Side-chain replacements in a nanobody against a STAS domain protein

Our target is a STAS domain-containing protein from Tenacibaculum. The site we are looking at combines a helical stretch with a strand near the start of the chain.

Here is the target: MALQITEKNGVFYLHGKINTSTVIPFTTHFEYMITQNKKVTINIDHVIEIDRDGLKAMKKLTYIASENHKVFLIIGYGCKDIYDDFNSSQVA

And here is the starting binder, a 117-residue nanobody: EVQLVESGGGLVQPGRSLTLSCAASGSISSTDLMGWYRQAPGKQRELVAAIVGRVTSYADSVKGRFTISRDNAKNSIYLQMNSLRPEDTALYYCARYDTSSIEVAYWGQGTQVTVSS

Here is the predicted structure of the unmutated complex.
């Protein structure tokens, strides 16, 4: 089981890995959700791995949402570290 | 019950093009997440392209060379493969994901693509 998504009360709960093997369907799915919604929230409490490809995908989704006047929000354990990484990589 | 049938594979020389087709026996809609996977001998199956609505994504190894598309009227998705390389040699599978997760719910039987001189 690479990556499962369940939705509760407008929040998408992720279980598994966000890495090279899962990042494409992850990105495609949530990019589509951004086109359909003003706000997309993911909870990463149960994500056991996020590699470089996963981080790039999360940055891309956040950027795409912002460029379209929408919100892609990451919540749950470890989200502060992810947002800190976004800010430290401001040049790219 | 959904059945996915791939076609269009074959033996081609490097640098040439192929178009793969995947026909679904049941209805597919623009909200269905669909994809093309490939599996080379001795390797794990990998996703090469995915589509939902007008949104597409590609593996880095095929960006700029492969294009996924959907024709809802024909209940089909396609993979246009340009500038084929020997490393693209694989069994290519059509996949439909479960609507509530990013897990493949249905696989096709696969179509073989072999790129060699």
């Amino acid at each position: 089981m690479a990556l499962q998504i369940t939705e509760k009360n407008g929040v998408f709960y992720l279980h598994g890995k966000i890495n090279t093997s899962t990042v494409i369907p992850f990105t495609t799915h949530f990019e589509y959700m951004i086109t359909q919604n003003k706000k997309v929230t993911i909870n990463i409490d149960h994500v056991i791995e996020i590699d470089r490809d996963g981080l790039k995908a999360m940055k891309k989704l956040t950027y795409i949402a912002s460029e379209n006047h929408k919100v892609f929000l990451i919540i749950g354990y470890g989200c502060k570290d992810i947002y800190d990484d976004f800010n430290s990589s401001q040049v790219a | 019950e959904v059945q996915l049938v791939e076609s269009g594979g074959g033996l081609v020389q490097p640098g040439r093009s192929l178009t793969l087709s995947c026909a679904a026996s049941g209805s597919i809609s623009s909200t269905d997440l669909m994809g093309w996977y490939r599996q080379a001998p001795g390797k794990q199956r990998e996703l090469v392209a995915a589509i939902v609505g007008r949104v597409t994504s590609y593996a880095d190894s095929v960006k700029g060379r492969f294009t996924i598309s959907r024709d809802n009227a024909k209940n089909s998705i396609y993979l246009q493969m340009n500038s084929l390389r020997p490393e693209d040699t694989a069994l290519y599978y059509c996949a439909r994901y479960d609507t509530s997760s990013i897990e493949v719910a249905y696989w096709g039987q696969g179509t073989q693509v072999t790129v060699s001189s």

Numbering runs sequentially along each chain and follows no antibody scheme. Every structure here is computed, and every effect on binding is an estimate that no experiment has checked.

At the outset, the nanobody's three binding loops, CDR1 to CDR3, and its framework residue Leu47 cover the target's helical stretch from Ile24 to Tyr32. CDR3 also reaches the target's strand, Leu3 to Ile5. Each design is built from the best so far, the incumbent, and compared with it. Replacements are always in the binder.

1. We begin in CDR2 with alanine in place of Val55, and the design ranks worse. Valine rests against the target's Thr28, Glu31 and Tyr32, a surface that alanine is probably too short to cover. The variant has no reliable pose, so that remains an inference.

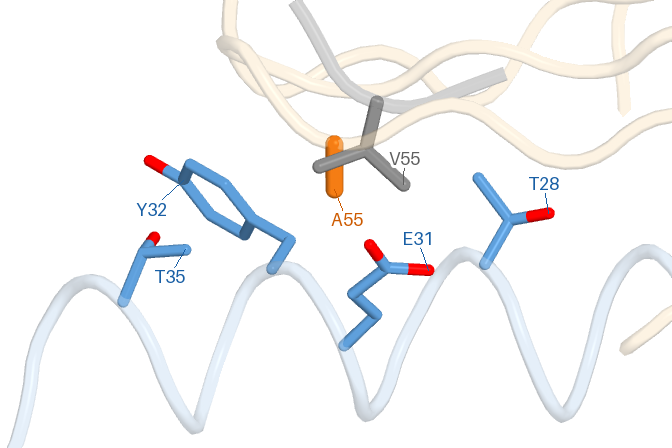
Alanine (orange) in place of Val55 (gray), with the target's Thr28, Glu31, Tyr32 and Thr35 in blue. Throughout, dashed lines are the polar contacts of just the one model drawn; the text counts only contacts that most of the models share.

2. Now CDR3 takes tryptophan in place of Ser101, valine in place of Ile102 and histidine in place of Glu103. Together they are expected to reduce affinity. In the incumbent, Ile102 bridges the target's strand (Leu3, Ile5) and helix (Pro25, Phe26, His29), while its neighbors meet target Gln4. The replacements may disturb that bridge, but their contacts are uncertain.

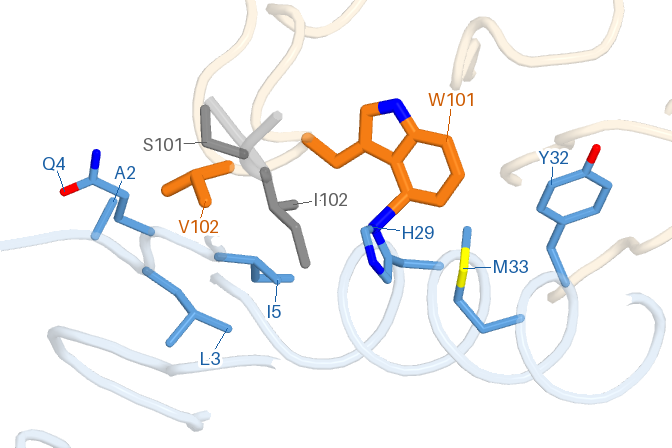
Valine in place of Ile102 and tryptophan in place of Ser101, with target Leu3, Gln4, Ile5 and His29.

3. With valine in place of Ala59 in CDR2, glutamine in place of Ser100 in CDR3 and valine in place of Ile102, the design ranks about the same. Val59 settles against target Ile24, and the CDR3 backbone forms hydrogen bonds with the target's backbone at Leu3 and Ile5. However, the shorter Val102 gives up packing against target Ile5, Phe26 and His29 while picking up Thr22. Gains and losses may cancel, and the incumbent stays.

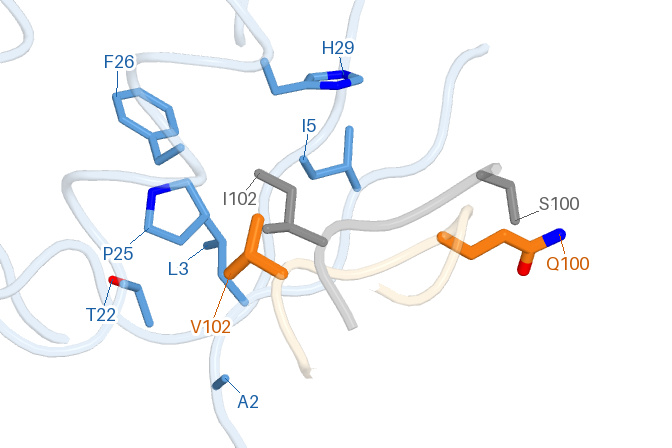
Valine in place of Ile102 and glutamine in place of Ser100, with target Leu3, Ile5, Thr22 and Pro25.

4. Isoleucine in place of Val55, arginine in place of Ser100 and threonine in place of Ser101 leave predicted affinity essentially unchanged. The longer Ile55 extends to target Thr35, binder Thr31 closes on target Tyr32, and the two CDR3 positions keep their partners. The extra contact brings no clear advantage, so nothing is carried forward.

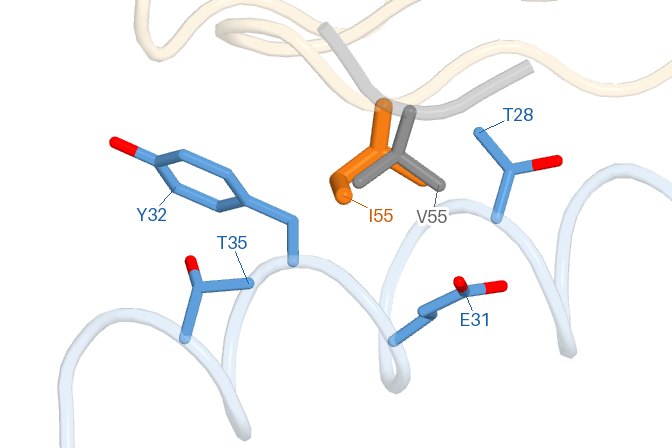
Isoleucine in place of Val55, with target Thr28, Glu31, Tyr32 and Thr35.

5. Next come leucine in place of Ser57 in CDR2, valine in place of Ile102 and aspartate in place of Glu103. This design ranks far worse. Ser57 hydrogen bonds to target Thr28, which a leucine side chain cannot do. That loss plausibly contributes, though we have no dependable pose and cannot separate it from the CDR3 replacements.

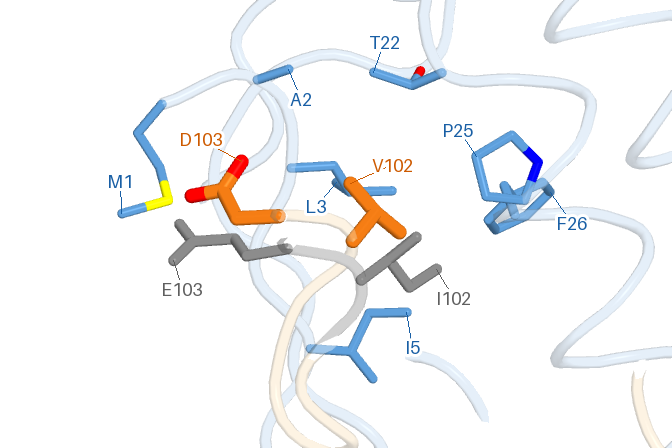
Valine in place of Ile102 and aspartate in place of Glu103, with target Leu3, Ile5, Pro25 and Phe26.

6. Serine in place of Thr31 in CDR1, proline in place of Ser101 and arginine in place of Ile102 are predicted to diminish binding. Thr31 only grazes target Tyr32, so CDR3 seems the likelier cause. Arginine brings charge to a largely nonpolar patch, and proline restricts the backbone. How this variant sits is unresolved.

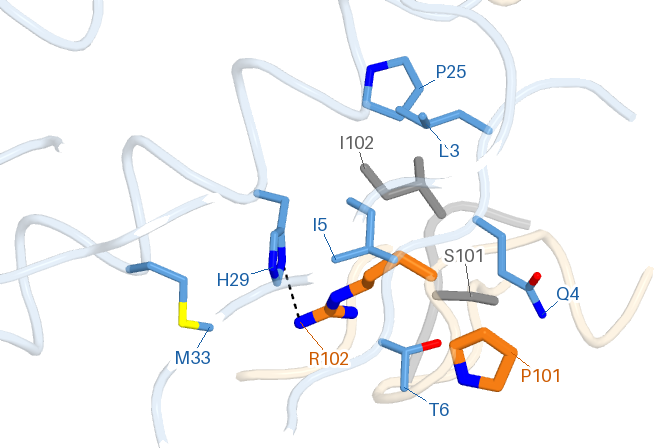
Arginine in place of Ile102 and proline in place of Ser101, with target Leu3, Gln4, Ile5 and Pro25.

7. Consider tyrosine in place of Thr31, asparagine in place of Ala50 in CDR2 and tyrosine in place of Ser57. The combination is expected to hurt. Ala50 and Ser57 are both small and both meet target Thr28. Larger side chains could crowd it and break the hydrogen bond, although the model is too uncertain to show this.

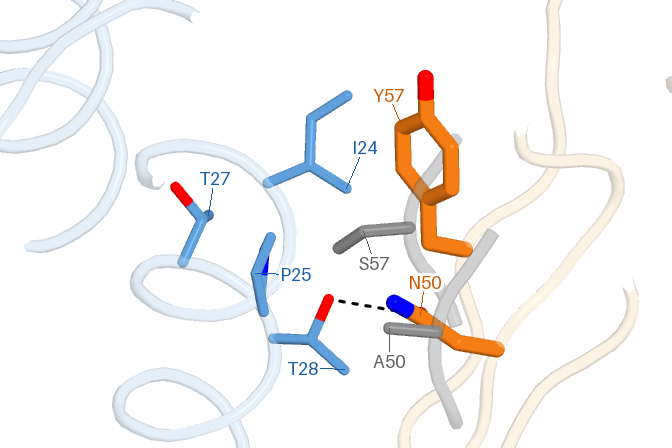
Asparagine in place of Ala50 and tyrosine in place of Ser57, with target Ile24, Pro25, Thr27 and Thr28.

8. With threonine in place of Val52 in CDR2, arginine in place of Ser100 and alanine in place of Ser101, the design ranks worse. Val52 lies against target Thr28 and Tyr32, and threonine swaps one of its methyls for a hydroxyl that may lack a partner. Since design 4 tolerates Arg100, suspicion falls on the other two, but no trustworthy pose settles it.

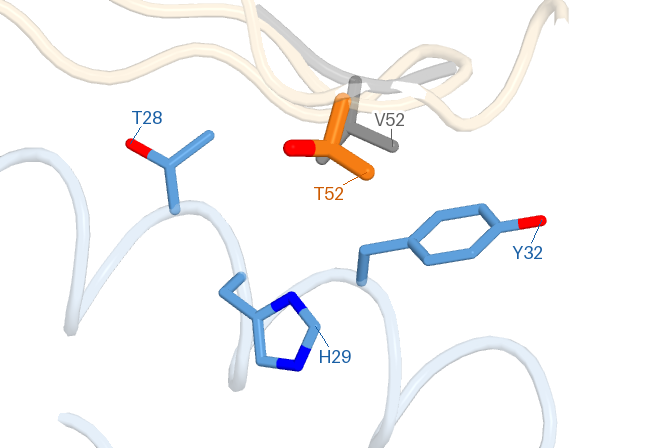
Threonine in place of Val52, with target Thr28, His29 and Tyr32.

9. Here we have valine in place of Thr56 in CDR2, with phenylalanine in place of Tyr97 and leucine in place of Ile102 in CDR3. These are expected to enhance affinity. Position 56 makes no lasting contact either way, and Phe97 keeps a ring on target Pro25. Leu102 holds isoleucine's partners except target Leu3. Nearby, binder Thr99 gains target His29 while binder Ser101 eases off target Gln4. The loop may sit more comfortably, but the contacts single out no cause. All three enter the new incumbent.

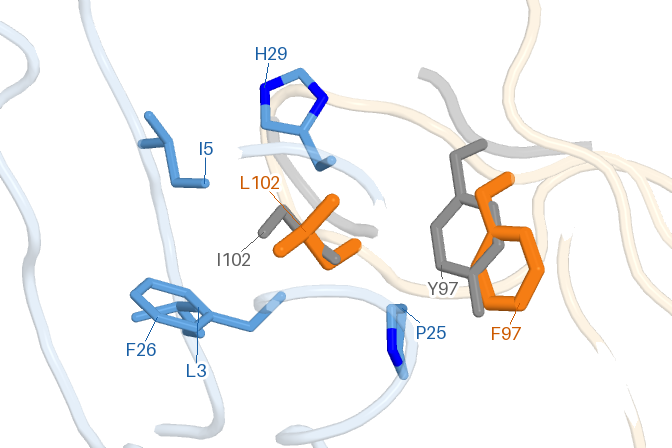
Leucine in place of Ile102 and phenylalanine in place of Tyr97, with target Ile5, Pro25, Phe26 and His29.

10. Phenylalanine in place of Gly53 in CDR2, threonine in place of Ser57 and methionine in place of Ser101 are predicted to boost binding. Phe53 leans on target Tyr32, which glycine scarcely reaches. Thr57 keeps the hydrogen bond to target Thr28 and, with a methyl added, also meets Ile24. Met101 restores packing against target Gln4. Any of these could contribute, and all are carried forward.

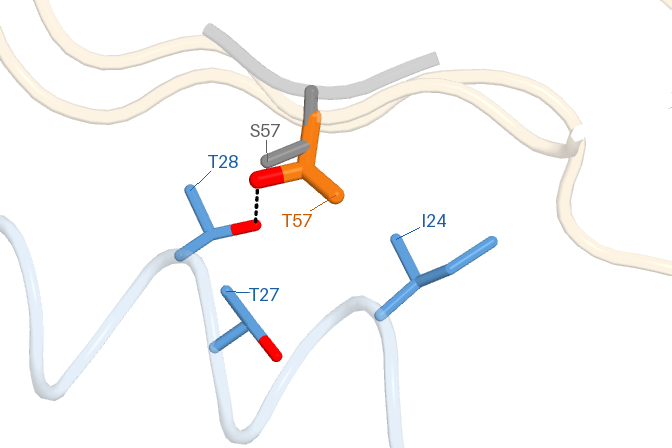
Threonine in place of Ser57, with target Ile24, Thr27 and Thr28.

11. Alanine in place of Phe53, asparagine in place of Thr57 and leucine in place of Thr99 give a design that ranks about level with the incumbent. Ala53 still contacts target Tyr32, so a ring may be dispensable. Asn57 leaves target Ile24 but hydrogen bonds to Thr28, Glu31 and Lys60, while Leu99 only brushes target Ile5 and His29. The incumbent stands.

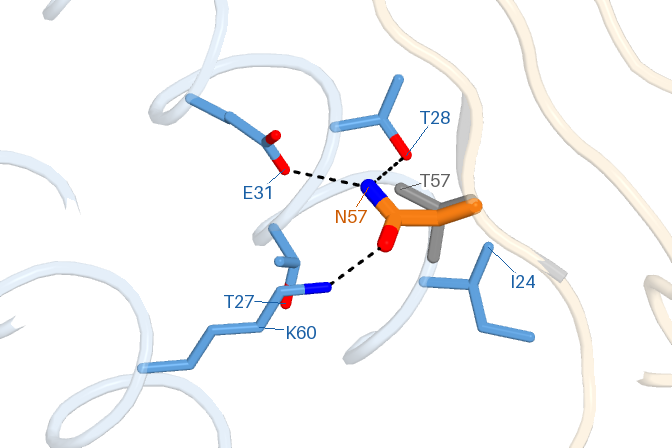
Asparagine in place of Thr57, with target Ile24, Thr28, Glu31 and Lys60.

12. A single replacement, lysine in place of Val52, is expected to help. The side chain keeps target Tyr32 and trades Thr28 for His29, which binder Thr99 and Leu102 now release. Lysine has a long hydrocarbon stem, so its reach across these two rings may matter more than its charge. Lys52 joins the incumbent.

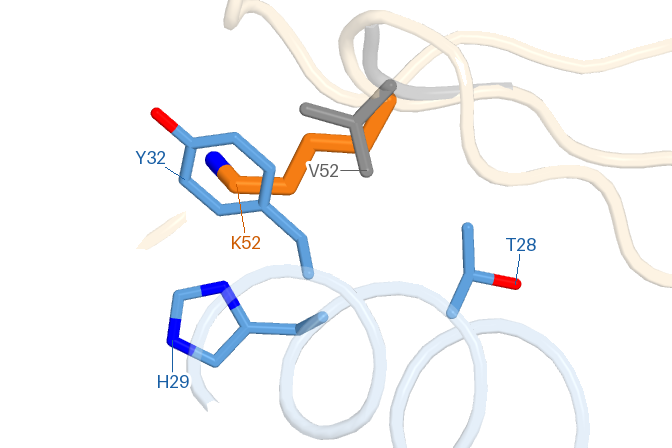
Lysine in place of Val52, with target Thr28, His29 and Tyr32.

13. Take glutamine in place of Thr57, tyrosine in place of Ala59 and leucine in place of Ser100, and the design ranks worse. Position 59 still only skims target Ile24, and position 100 keeps the incumbent's backbone hydrogen bond to target Ile5. Gln57 bonds to target Glu31 and Lys60 and rests on Thr27 and Thr28, but loses the Thr28 hydrogen bond and the Ile24 contact. That exchange is the likeliest cost.

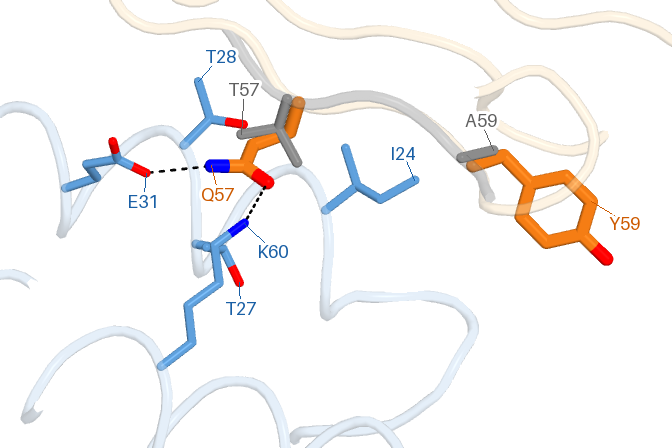
Glutamine in place of Thr57 and tyrosine in place of Ala59, with target Ile24, Thr28, Glu31 and Lys60.

14. Asparagine in place of Leu33 in CDR1, asparagine in place of Lys52 and leucine in place of Phe97 are predicted to diminish binding sharply. Between them, the incumbent's residues cover target Pro25, Thr28, His29 and Tyr32. Polar amides and the loss of a ring probably weaken packing across all three loops, though no convincing pose emerges.

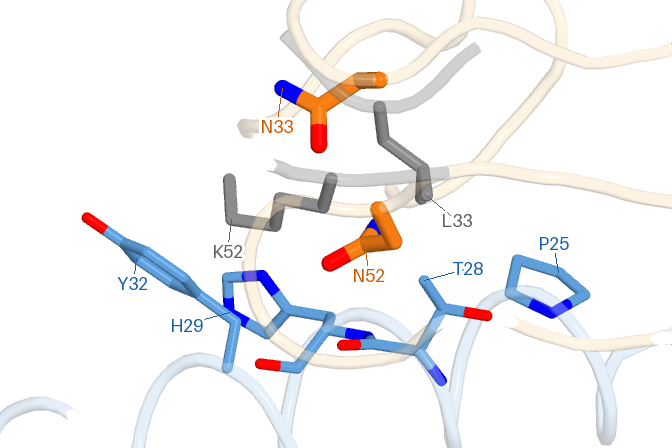
Asparagines in place of Lys52 and Leu33, laid onto the incumbent's pose, with target Pro25, Thr28, His29 and Tyr32.

15. On its own, aspartate in place of Thr57 is expected to reduce affinity. Contact with target Ile24 survives, but the hydrogen bond to Thr28 disappears. This is our cleanest evidence that the bond matters, although bringing a charge into the interface may carry its own cost.

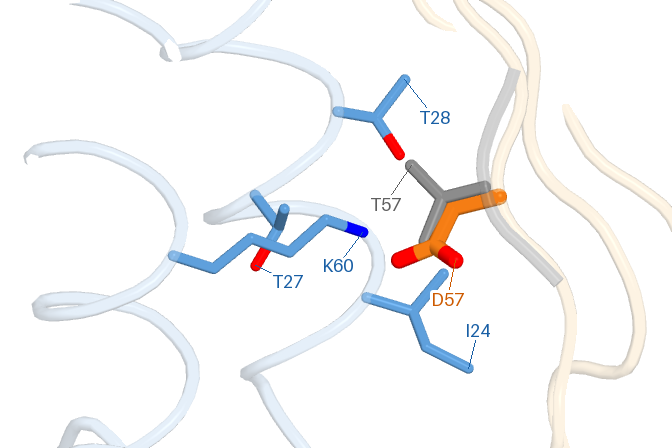
Aspartate in place of Thr57, with target Ile24, Thr27, Thr28 and Lys60.

16. With leucine in place of Ala50, asparagine in place of Ser100 and tyrosine in place of Glu103, the design ranks far worse. Position 50 shifts from target Thr28 to Ile24 and Pro25, position 100 loses its backbone bond to target Ile5, and Tyr103 finds no stable partner. Binder Leu102 gains target His29 and a backbone bond to Leu3, apparently too little to compensate. Bulk at position 50 may be displacing the binder.

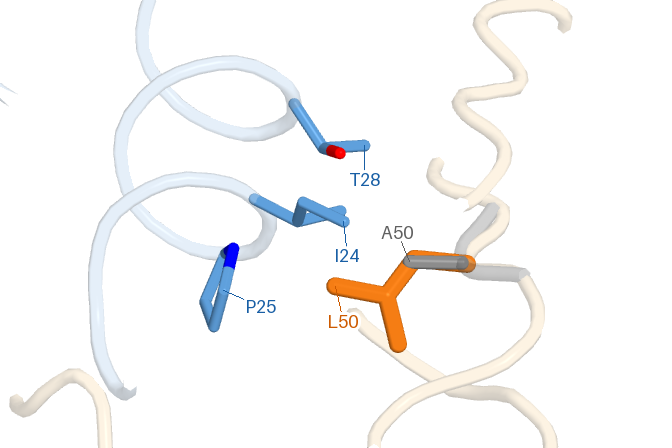
Leucine in place of Ala50, with target Ile24, Pro25 and Thr28.

17. Threonine in place of Ala50, tryptophan in place of Phe53 and phenylalanine in place of Thr57 are expected to hurt greatly. Trp53 spans target Tyr32 and Thr35. Phe57 lies on target Ile24 and Thr27 without the hydrogen bond to Thr28, which binder Thr50 now supplies. The contacts alone do not explain so large a drop, though crowding is possible.

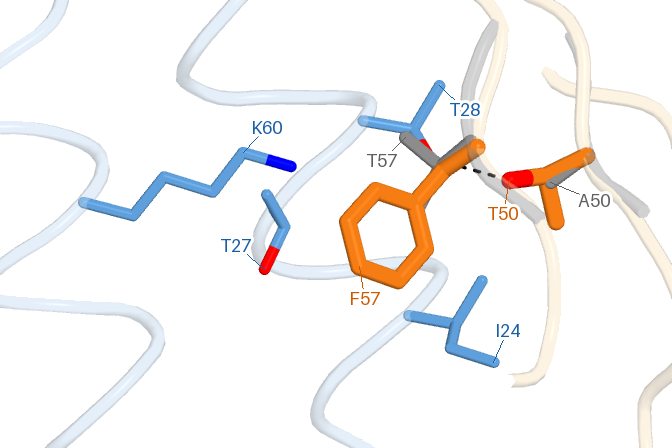
Phenylalanine in place of Thr57 and threonine in place of Ala50, with target Ile24, Thr27 and Thr28.

The best of the series is design 12, which ranks far better than the start and has a moderately confident predicted interface. It carries Lys52, Phe53, Val56, Thr57, Phe97, Met101 and Leu102.

Here is its sequence: EVQLVESGGGLVQPGRSLTLSCAASGSISSTDLMGWYRQAPGKQRELVAAIKFRVVTYADSVKGRFTISRDNAKNSIYLQMNSLRPEDTALYYCARFDTSMLEVAYWGQGTQVTVSS

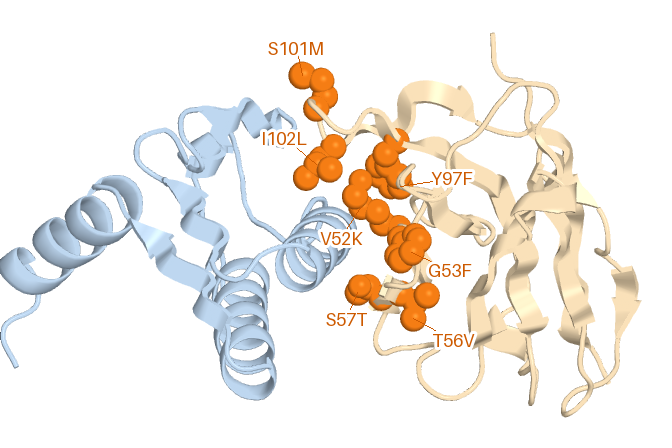
The final complex, with the target pale blue, the binder pale orange and side chains that differ from the start as orange spheres.

So what does this target want? Around its Thr28, the predictions favor a small alanine at binder position 50 and a compact hydrogen-bonding residue at 57, such as threonine, which also reaches target Ile24. Around its Tyr32, they favor lysine at binder position 52 and valine or isoleucine at 55, with more freedom at 53. Its Pro25 is covered by nonpolar side chains, the binder's Leu33, Leu47 and Phe97. Leucine or isoleucine at binder position 102 bridges helix and strand, beside Met101 on target Gln4 and a backbone hydrogen bond from position 100 to target Ile5.

The predictions argue against alanine at binder position 55 and against side chains at 57 that give up the bond to target Thr28. Less directly, since these come only in combinations, they also disfavor enlarging position 50, short polar residues at 33 or 52, and arginine at 102.